Target, a bacterial Clan AA aspartic protease: MMFGVVNNNCEAIIKVAVGRIGSPKIAIYAIIDTGFTSFLSLPLAVITGMGLPWYYRDIGTLGDGSEVVFEIYKASVIWDGQEQIIDVAASDAEPLVGMGLLYGFKLQIEAVEGGRVTIEAL

Starting antibody Fv, numbered sequentially along each chain: VH: EVQLVESGGGLVQPGRSLRLSCTASGFTFSDYSMDWVRQAPGKGLEWVAEISISFPGLHTEYAESVKGRFTISRDDSKSIVYLQMNSLRTEDTALYYCTRVRDEIDVTGIHDYMDVWGKGTTVTVSS VL: DIQMTQSPSSVSASVGDRVTITCRASQSISKNLNWYQQKPGKAPKLLIYKASTLQSGVPSRFSGSGSGTDFTLTISSLQPEDFASYFCQQYNPLPWTFGGGTKVEME

The predicted pose of the binder on its target:
Amino acid sequence: MMFGVVNNNCEAIIKVAVGRIGSPKIAIYAIIDTGFTSFLSLPLAVITGMGLPWYYRDIGTLGDGSEVVFEIYKASVIWDGQEQIIDVAASDAEPLVGMGLLYGFKLQIEAVEGGRVTIEAL
Amino acid sequence: EVQLVESGGGLVQPGRSLRLSCTASGFTFSDYSMDWVRQAPGKGLEWVAEISISFPGLHTEYAESVKGRFTISRDDSKSIVYLQMNSLRTEDTALYYCTRVRDEIDVTGIHDYMDVWGKGTTVTVSS
Amino acid sequence: DIQMTQSPSSVSASVGDRVTITCRASQSISKNLNWYQQKPGKAPKLLIYKASTLQSGVPSRFSGSGSGTDFTLTISSLQPEDFASYFCQQYNPLPWTFGGGTKVEME
Repeated sequence: MMFGVVNNNCEAIIKVAVGRIGSPKIAIYAIIDTGFTSFLSLPLAVITGMGLPWYYRDIGTLGDGSEVVFEIYKASVIWDGQEQIIDVAASDAEPLVGMGLLYGFKLQIEAVEGGRVTIEAL
Repeated sequence: EVQLVESGGGLVQPGRSLRLSCTASGFTFSDYSMDWVRQAPGKGLEWVAEISISFPGLHTEYAESVKGRFTISRDDSKSIVYLQMNSLRTEDTALYYCTRVRDEIDVTGIHDYMDVWGKGTTVTVSS
Repeated sequence: DIQMTQSPSSVSASVGDRVTITCRASQSISKNLNWYQQKPGKAPKLLIYKASTLQSGVPSRFSGSGSGTDFTLTISSLQPEDFASYFCQQYNPLPWTFGGGTKVEME
């Protein structure tokens, strides 16, 4: 079971251990985003600083029909007491935890400032 | 030798301000989150504030009892953590400890504990 | 916030006694629990983290157990230097909260 908290911006925050495969991990704060369907997004500077290896390029379609390129990297994360190798999307925003990591878990959010967030395997 | 030394405590009237300092030595200060914990006379321990080194940037958190009145900050070049205490109340009367937080990461997760404590500095808020 | 209820509030014991202190969390905290010792007039000192892992330099007569909501600190054979107050503390997530403490006194 994993725990997080709702901050004063109404964001559900969790602390996640992340790093290059075979290297020591660092703790980061990430926003839980159920609208993000992949695993984790990180700013490119963080990805570069961790030395995460590039994996592939993905192409998404925006609402206006235009195509956008997403750069995907590989990382190791500790999730529910287990090390996993996951995809990390490069972004220019704060770190996000997506449905890729949440899949198979019950997410509970007490949606008030300081409210408890729990993530428990189903 | 790892040391934390608090200073800046004293007697103040309600509504006034104080700034506590904690000088760290004997370790790489920038690698550690730092917390303040207080203990009212004859009472238990209460967590007050944390300044975390976890990305993104420095993240600060506060106990509900001090939120909006206290501000934690740090100066890594001087190895000092500060607690700015505004709008002090009699309930803030306590011995204030500076603590070093160790983030241990293993296969079960992230484990945080206060492995080094200072001797504390006394804050007395009374008319 | 998670409330930590610690019992007993005090214990009178003699050197050589087995002492058991309990801590209950208002919600499950898995094994996210630390134990601290505080001698009179001194700062707290970490004894146990992750519910059951002894900090370096802590004597083996100290042990911790529990998971979820119920936790125990045991001193198997009390020594003169063990007369102190003991606090449990939950972590992850913030805010961190402490139990009310248990004072272990000489009988």

All structures and binding outcomes here were predicted by computer, not measured.

## Mutant 1: heavy-chain Ile110

The edit was tryptophan in place of Ile110, a CDR-H3 residue that rested against target Lys15, Val16, Ala17 and Ala27. With tryptophan installed, the antibody was predicted to be an inferior binder, and the starting design remained the parent. The mutant could not be placed reliably on the target, so crowding by the large ring was only a guess.

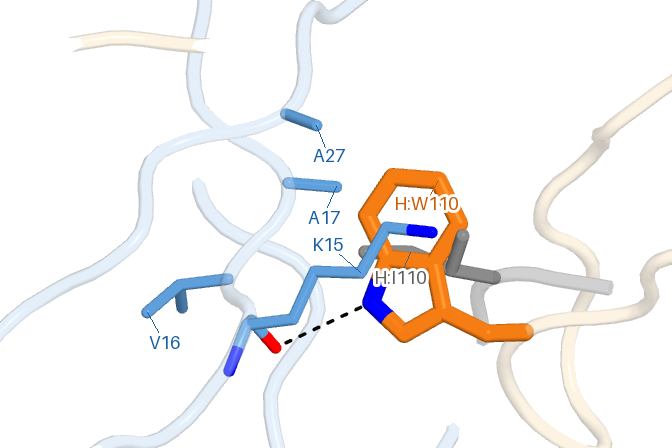
Tryptophan (orange) in place of heavy-chain Ile110 (gray), with target Lys15, Val16, Ala17 and Ala27 in blue. Dashes in these pictures mark polar contacts in a single prediction; only those that persist from model to model count as bonds in the text.

## Mutant 2: heavy-chain Ser33

Glutamate went in place of Ser33 in CDR-H1, which had no lasting contact with the target. Predicted affinity came out far ahead of the parent's, and this mutant became the new parent.

Glu33 formed a salt bridge with target Lys15 and a hydrogen bond to target Tyr29. The longer, acidic side chain probably helped by reaching partners that serine could not. The pose also shifted, bringing heavy-chain Ser52, Phe55 and Pro56 against target Tyr29, Ala45 and Ile28, respectively. Salt bridges from heavy-chain Lys67 to target Glu113 and heavy-chain Asp103 to target Lys15 were lost, and light-chain Ile2 left target Arg116.

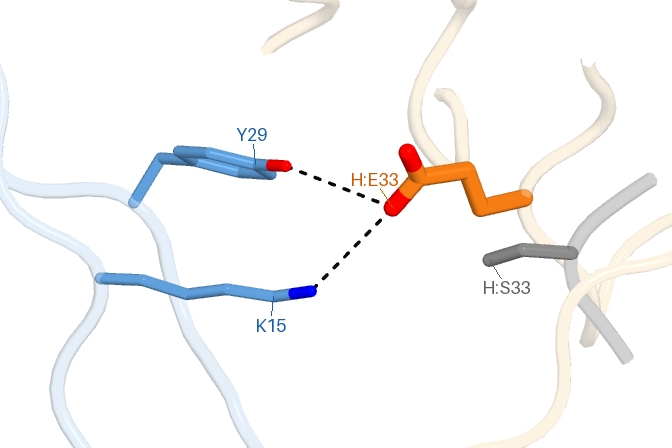
Glutamate in place of heavy-chain Ser33, with target Lys15 and Tyr29.

## Mutant 3: heavy-chain Ser52

This mutant had asparagine in place of Ser52, which lay against target Tyr29 from CDR-H2. The bottom line was much poorer predicted binding, so serine stayed. Asn52 only grazed the tyrosine, and heavy-chain Glu33 lost its hydrogen bond to it. Heavy-chain Phe55 and Pro56 also parted from target Ala45 and Pro43, respectively, suggesting that the larger amide unsettled a closely fitted loop.

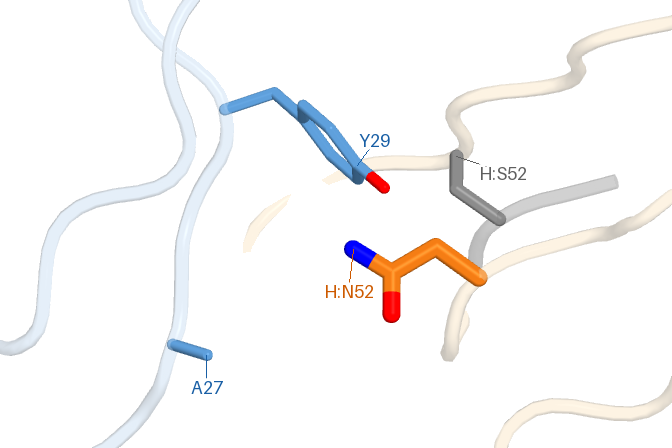
Asparagine in place of heavy-chain Ser52, with target Ala27 and Tyr29.

## Mutant 4: light-chain Pro93

In CDR-L3, glutamate went in place of Pro93, which touched target Phe3. With this edit, the antibody was modelled as a superior binder and became the parent. Glu93 kept that contact and added a salt bridge to target Arg116, while heavy-chain Asp103 regained its bridge to target Lys15. The gain likely came from pairing charges without giving up packing.

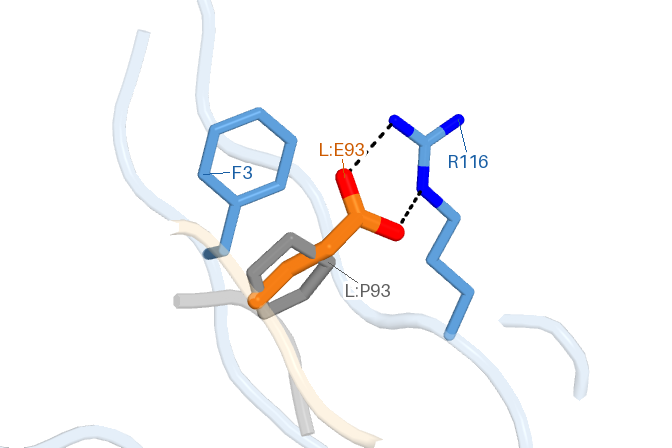
Glutamate in place of light-chain Pro93, with target Phe3 and Arg116.

## Mutant 5: heavy-chain Gly57

The edit was leucine in place of Gly57, a CDR-H2 residue that just brushed target Glu94. Set against the parent, computed affinity came out ahead, and leucine was carried forward.

Leu57 settled against target Tyr29, Ala30 and Glu94, and heavy-chain Phe55 reached target Pro43. Heavy-chain Glu33 lost its hydrogen bond to target Tyr29, and heavy-chain Glu61 and light-chain Leu94 came away from target Val5. Filling vacant space with a hydrophobic side chain apparently outweighed those losses.

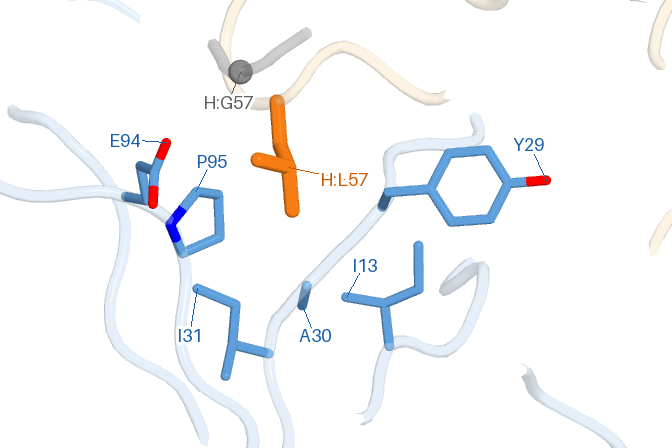
Leucine in place of heavy-chain Gly57, with target residues including Tyr29, Ala30 and Glu94.

## Mutant 6: heavy-chain His59

Methionine was tried in place of His59, which met target Val5, Ile13 and Tyr29 from CDR-H2. On balance, predicted binding was essentially unaffected, and histidine stayed. Of those partners, Met59 kept only the tyrosine, suggesting that the other contacts contributed little.

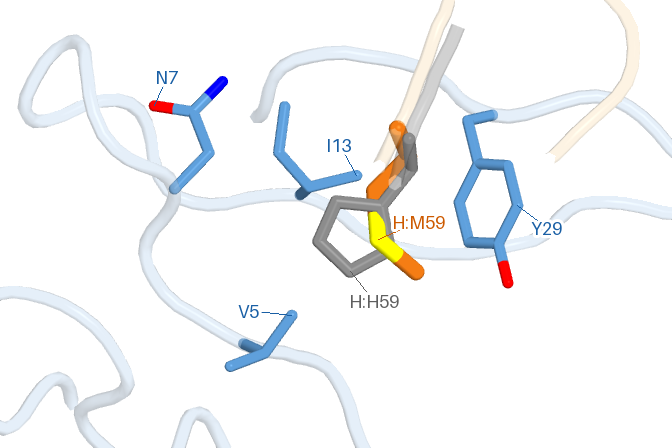
Methionine in place of heavy-chain His59, with target Val5, Asn7, Ile13 and Tyr29.

## Mutant 7: heavy-chain Val107

Threonine went in place of Val107, a CDR-H3 residue that skimmed target Ile78, Gly81 and Gln82. With threonine installed, the antibody was predicted to be an equivalent binder, and the parent stood. Thr107 made the same faint contacts. Exchanging a methyl for a hydroxyl probably mattered little at the rim of the interface.

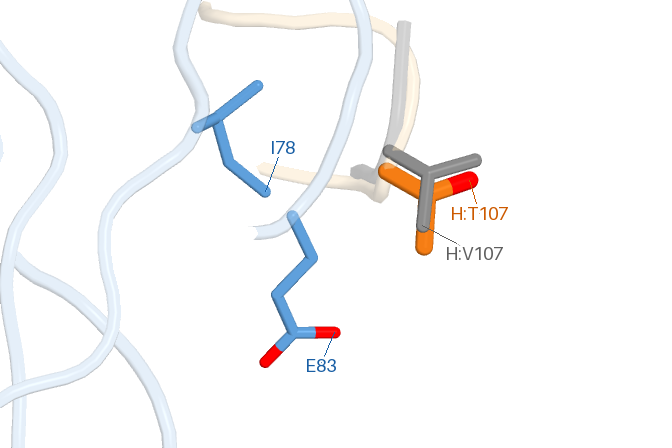
Threonine in place of heavy-chain Val107, with target Ile78 and Glu83.

## Mutant 8: heavy-chain Thr108

Next along CDR-H3 came serine in place of Thr108, which lightly touched target Ile78 and Gly81. Modelled affinity came out about even with the parent's, and the edit was not kept. Ser108 had no persistent target contact, but the threonine seemed to have offered little to lose.

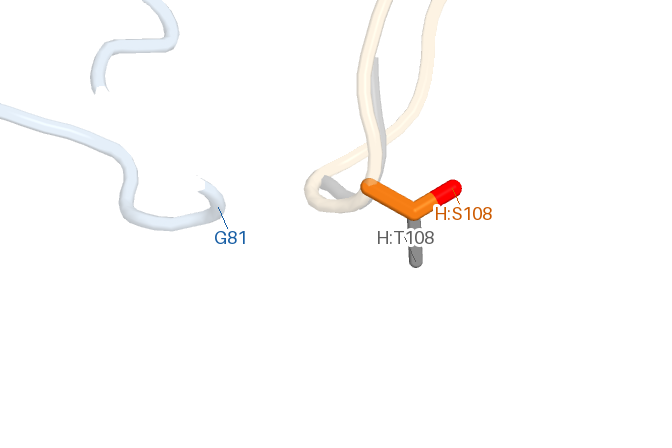
Serine in place of heavy-chain Thr108, with target Gly81.

## Mutant 9: light-chain Leu94

This mutant carried arginine in place of Leu94, a CDR-L3 residue in glancing contact with target Tyr29. The net prediction was much the same binding, so leucine stayed. Arg94 made a hydrogen bond to that tyrosine. The cost of ordering a long, charged side chain and shedding its water may have cancelled the benefit.

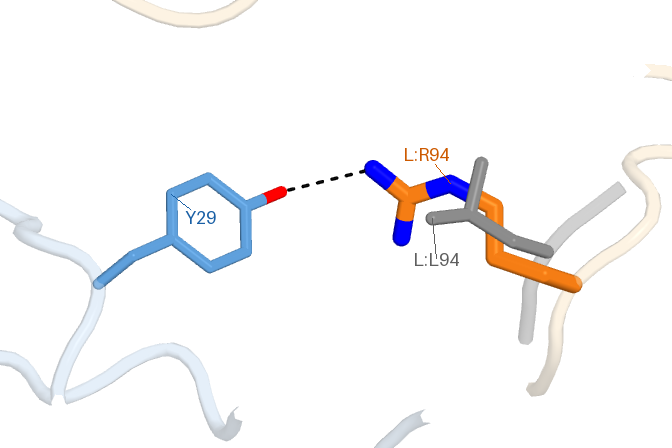
Arginine in place of light-chain Leu94, with target Tyr29.

## Mutant 10: heavy-chain Ile110

Tyrosine went in place of Ile110, which still covered target Lys15, Val16, Ala17 and Ala27. With tyrosine installed, the antibody was predicted to be a far inferior binder, and isoleucine was retained.

Tyr110 touched the same residues and hydrogen-bonded to the backbone of target Lys15, Val16 and Ala17. However, heavy-chain Ile105 lost contact with target Lys25, as did light-chain Glu93 with target Phe3. Together with the tryptophan result, this suggested that a large aromatic ring fitted poorly against these strands, even with added hydrogen bonds.

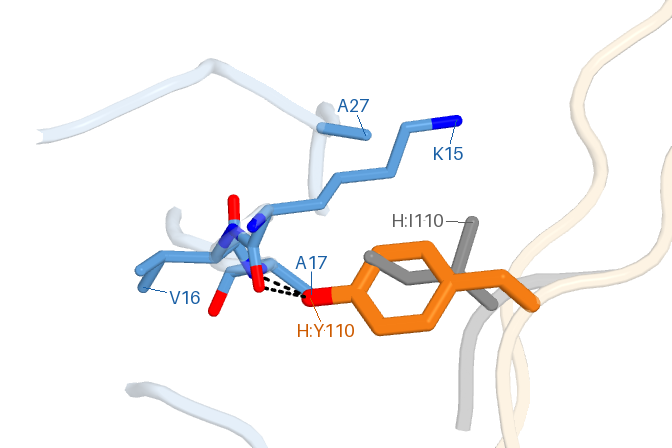
Tyrosine in place of heavy-chain Ile110, with target Lys15, Val16, Ala17 and Ala27.

## Mutant 11: heavy-chain Pro56

The edit was valine in place of Pro56, a CDR-H2 residue nestled among target Ile28, Pro43, Val46 and Pro95. Expected affinity came out behind the parent's, and proline stayed.

Val56 kept the same partners, but its neighbours did not. Heavy-chain Phe55 traded target Pro43 and Ala45 for target Ile26, and heavy-chain Leu57 lost target Glu94. Proline's rigid ring had probably held the loop in a shape that suited those neighbours.

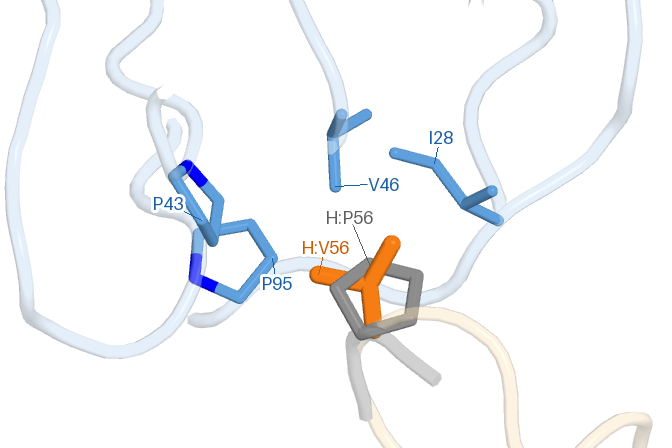
Valine in place of heavy-chain Pro56, with target Ile28, Pro43, Val46 and Pro95.

## Mutant 12: heavy-chain Asp103

In CDR-H3, glutamate went in place of Asp103, which formed a salt bridge with target Lys15. The bottom line was no real change in predicted binding, and the parent stood. Glu103 preserved the bridge, although heavy-chain Ile110 slipped off target Val16. The site appeared to tolerate the extra length.

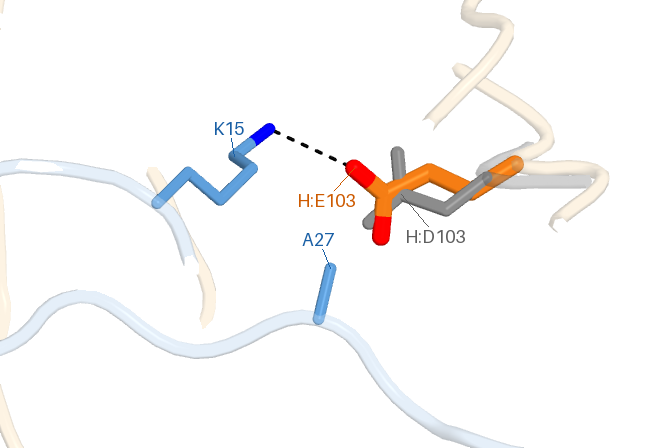
Glutamate in place of heavy-chain Asp103, with target Lys15 and Ala27.

## Mutant 13: heavy-chain Val107

Arginine was tried in place of Val107, which sat loosely beside target Ile78, Gly81 and Gln82. With this edit, the antibody was modelled as an equivalent binder, and valine stayed. Arg107 brushed those residues and target Glu83 without forming a salt bridge. As with threonine, the position seemed too peripheral to matter much.

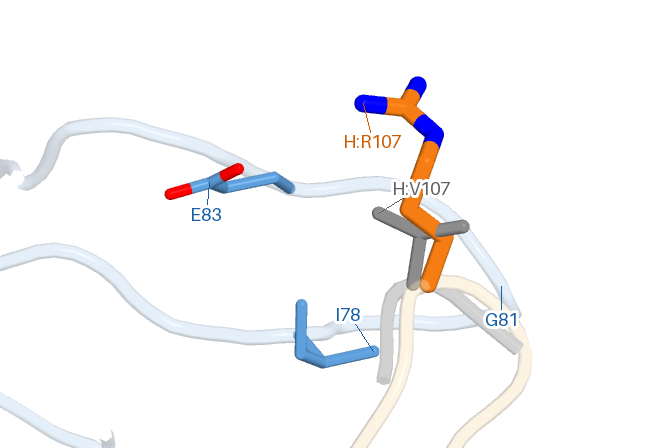
Arginine in place of heavy-chain Val107, with target Ile78, Gly81 and Glu83.

## Mutant 14: heavy-chain Asp103

Neutral glutamine went in place of Asp103, an acidic partner of target Lys15. Computed affinity came out roughly level with the parent's, and aspartate was kept. Gln103 only grazed target Lys15 and Ala27, and heavy-chain Ile110 lost target Val16. The salt bridge therefore looked dispensable, perhaps because heavy-chain Glu33 and Asp112 already paired with that lysine.

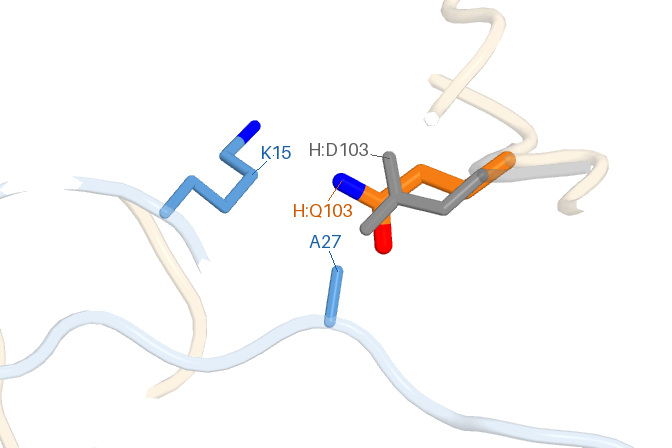
Glutamine in place of heavy-chain Asp103, with target Lys15 and Ala27.

## Mutant 15: heavy-chain Asp103

The edit was arginine in place of Asp103, still bridged to target Lys15 in the parent. The verdict was much poorer predicted binding, and the edit was dropped.

Arg103 lay against target Ala27 but brought a positive charge close to target Lys15. Heavy-chain Phe55 and Leu57 also lost target Pro43 and Ala30, respectively. Since glutamine had been tolerated, repulsion, perhaps with added bulk, was a likelier cause than the missing bridge.

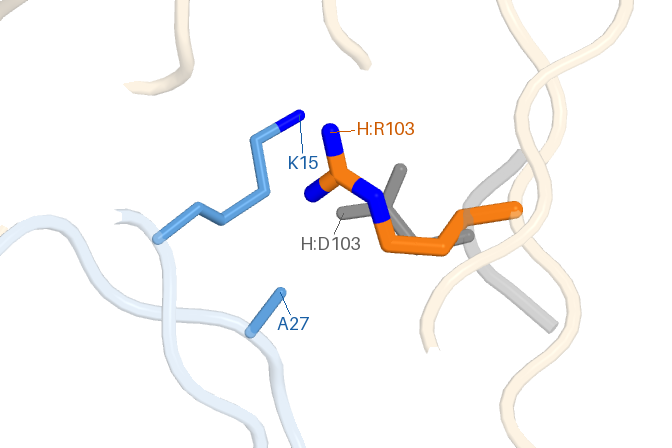
Arginine in place of heavy-chain Asp103, with target Lys15 and Ala27.

## Mutant 16: heavy-chain Leu57

Phenylalanine went in place of Leu57, which rested on target Tyr29, Ala30 and Glu94. With phenylalanine installed, the antibody was predicted to be an inferior binder, so leucine stayed.

Phe57 kept target Tyr29 and Glu94 but exchanged Ala30 for Pro95. Heavy-chain Glu33 and Glu50 gained hydrogen bonds to target Tyr29, while heavy-chain Phe55 lost target Pro43. These mixed changes did not clearly explain the result, though the flat ring may have fitted less well than branched leucine.

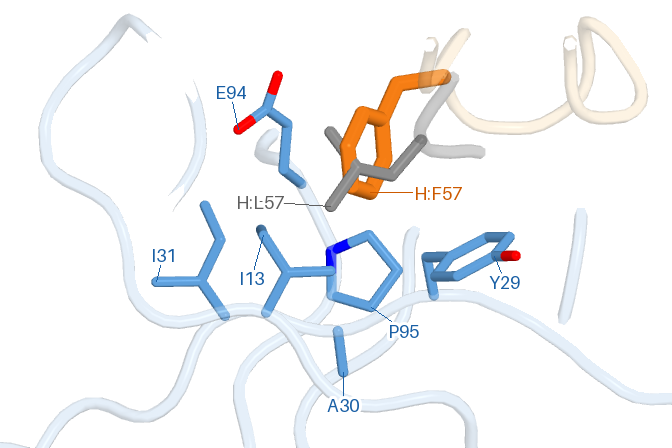
Phenylalanine in place of heavy-chain Leu57, with target residues including Tyr29, Ala30, Glu94 and Pro95.

## The best design

The best of the series was mutant 5, predicted to bind far better than the starting design. It carried glutamate in place of heavy-chain Ser33, glutamate in place of light-chain Pro93 and leucine in place of heavy-chain Gly57, and its interface was modelled with confidence.

Final sequence: VH: EVQLVESGGGLVQPGRSLRLSCTASGFTFSDYEMDWVRQAPGKGLEWVAEISISFPLLHTEYAESVKGRFTISRDDSKSIVYLQMNSLRTEDTALYYCTRVRDEIDVTGIHDYMDVWGKGTTVTVSS VL: DIQMTQSPSSVSASVGDRVTITCRASQSISKNLNWYQQKPGKAPKLLIYKASTLQSGVPSRFSGSGSGTDFTLTISSLQPEDFASYFCQQYNELPWTFGGGTKVEME

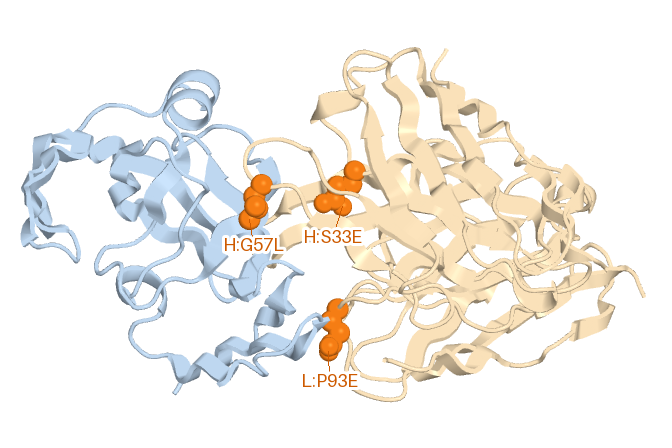
The final complex, with the target pale blue, the antibody pale orange and the side chains that differ from the start as orange spheres.

## What the target wanted

The predictions favored acidic side chains facing the target's basic ones: heavy-chain Glu33, alongside Asp103 and Asp112, at target Lys15, and light-chain Glu93 at target Arg116. Heavy-chain position 103 accepted either acid or neutral glutamine, but not arginine.

They also favored closely fitted packing. In heavy-chain CDR-H2, that meant small Ser52 and aliphatic Leu57 against target Tyr29, with Phe55 and rigid Pro56 on the hydrophobic patch around target Pro43 and Val46. In CDR-H3, Ile105 and Ile110 covered target Ala17 and Ala27. Heavy-chain Phe55, Ile105 and Asp112 were never varied, so their roles rested on contacts alone.

The edits tried at heavy-chain positions 59, 107 and 108 and light-chain position 94 made little predicted difference. The heavy-chain changes to avoid were large aromatics at 110, phenylalanine or a return to glycine at 57, asparagine at 52, valine at 56, and a positive charge beside target Lys15.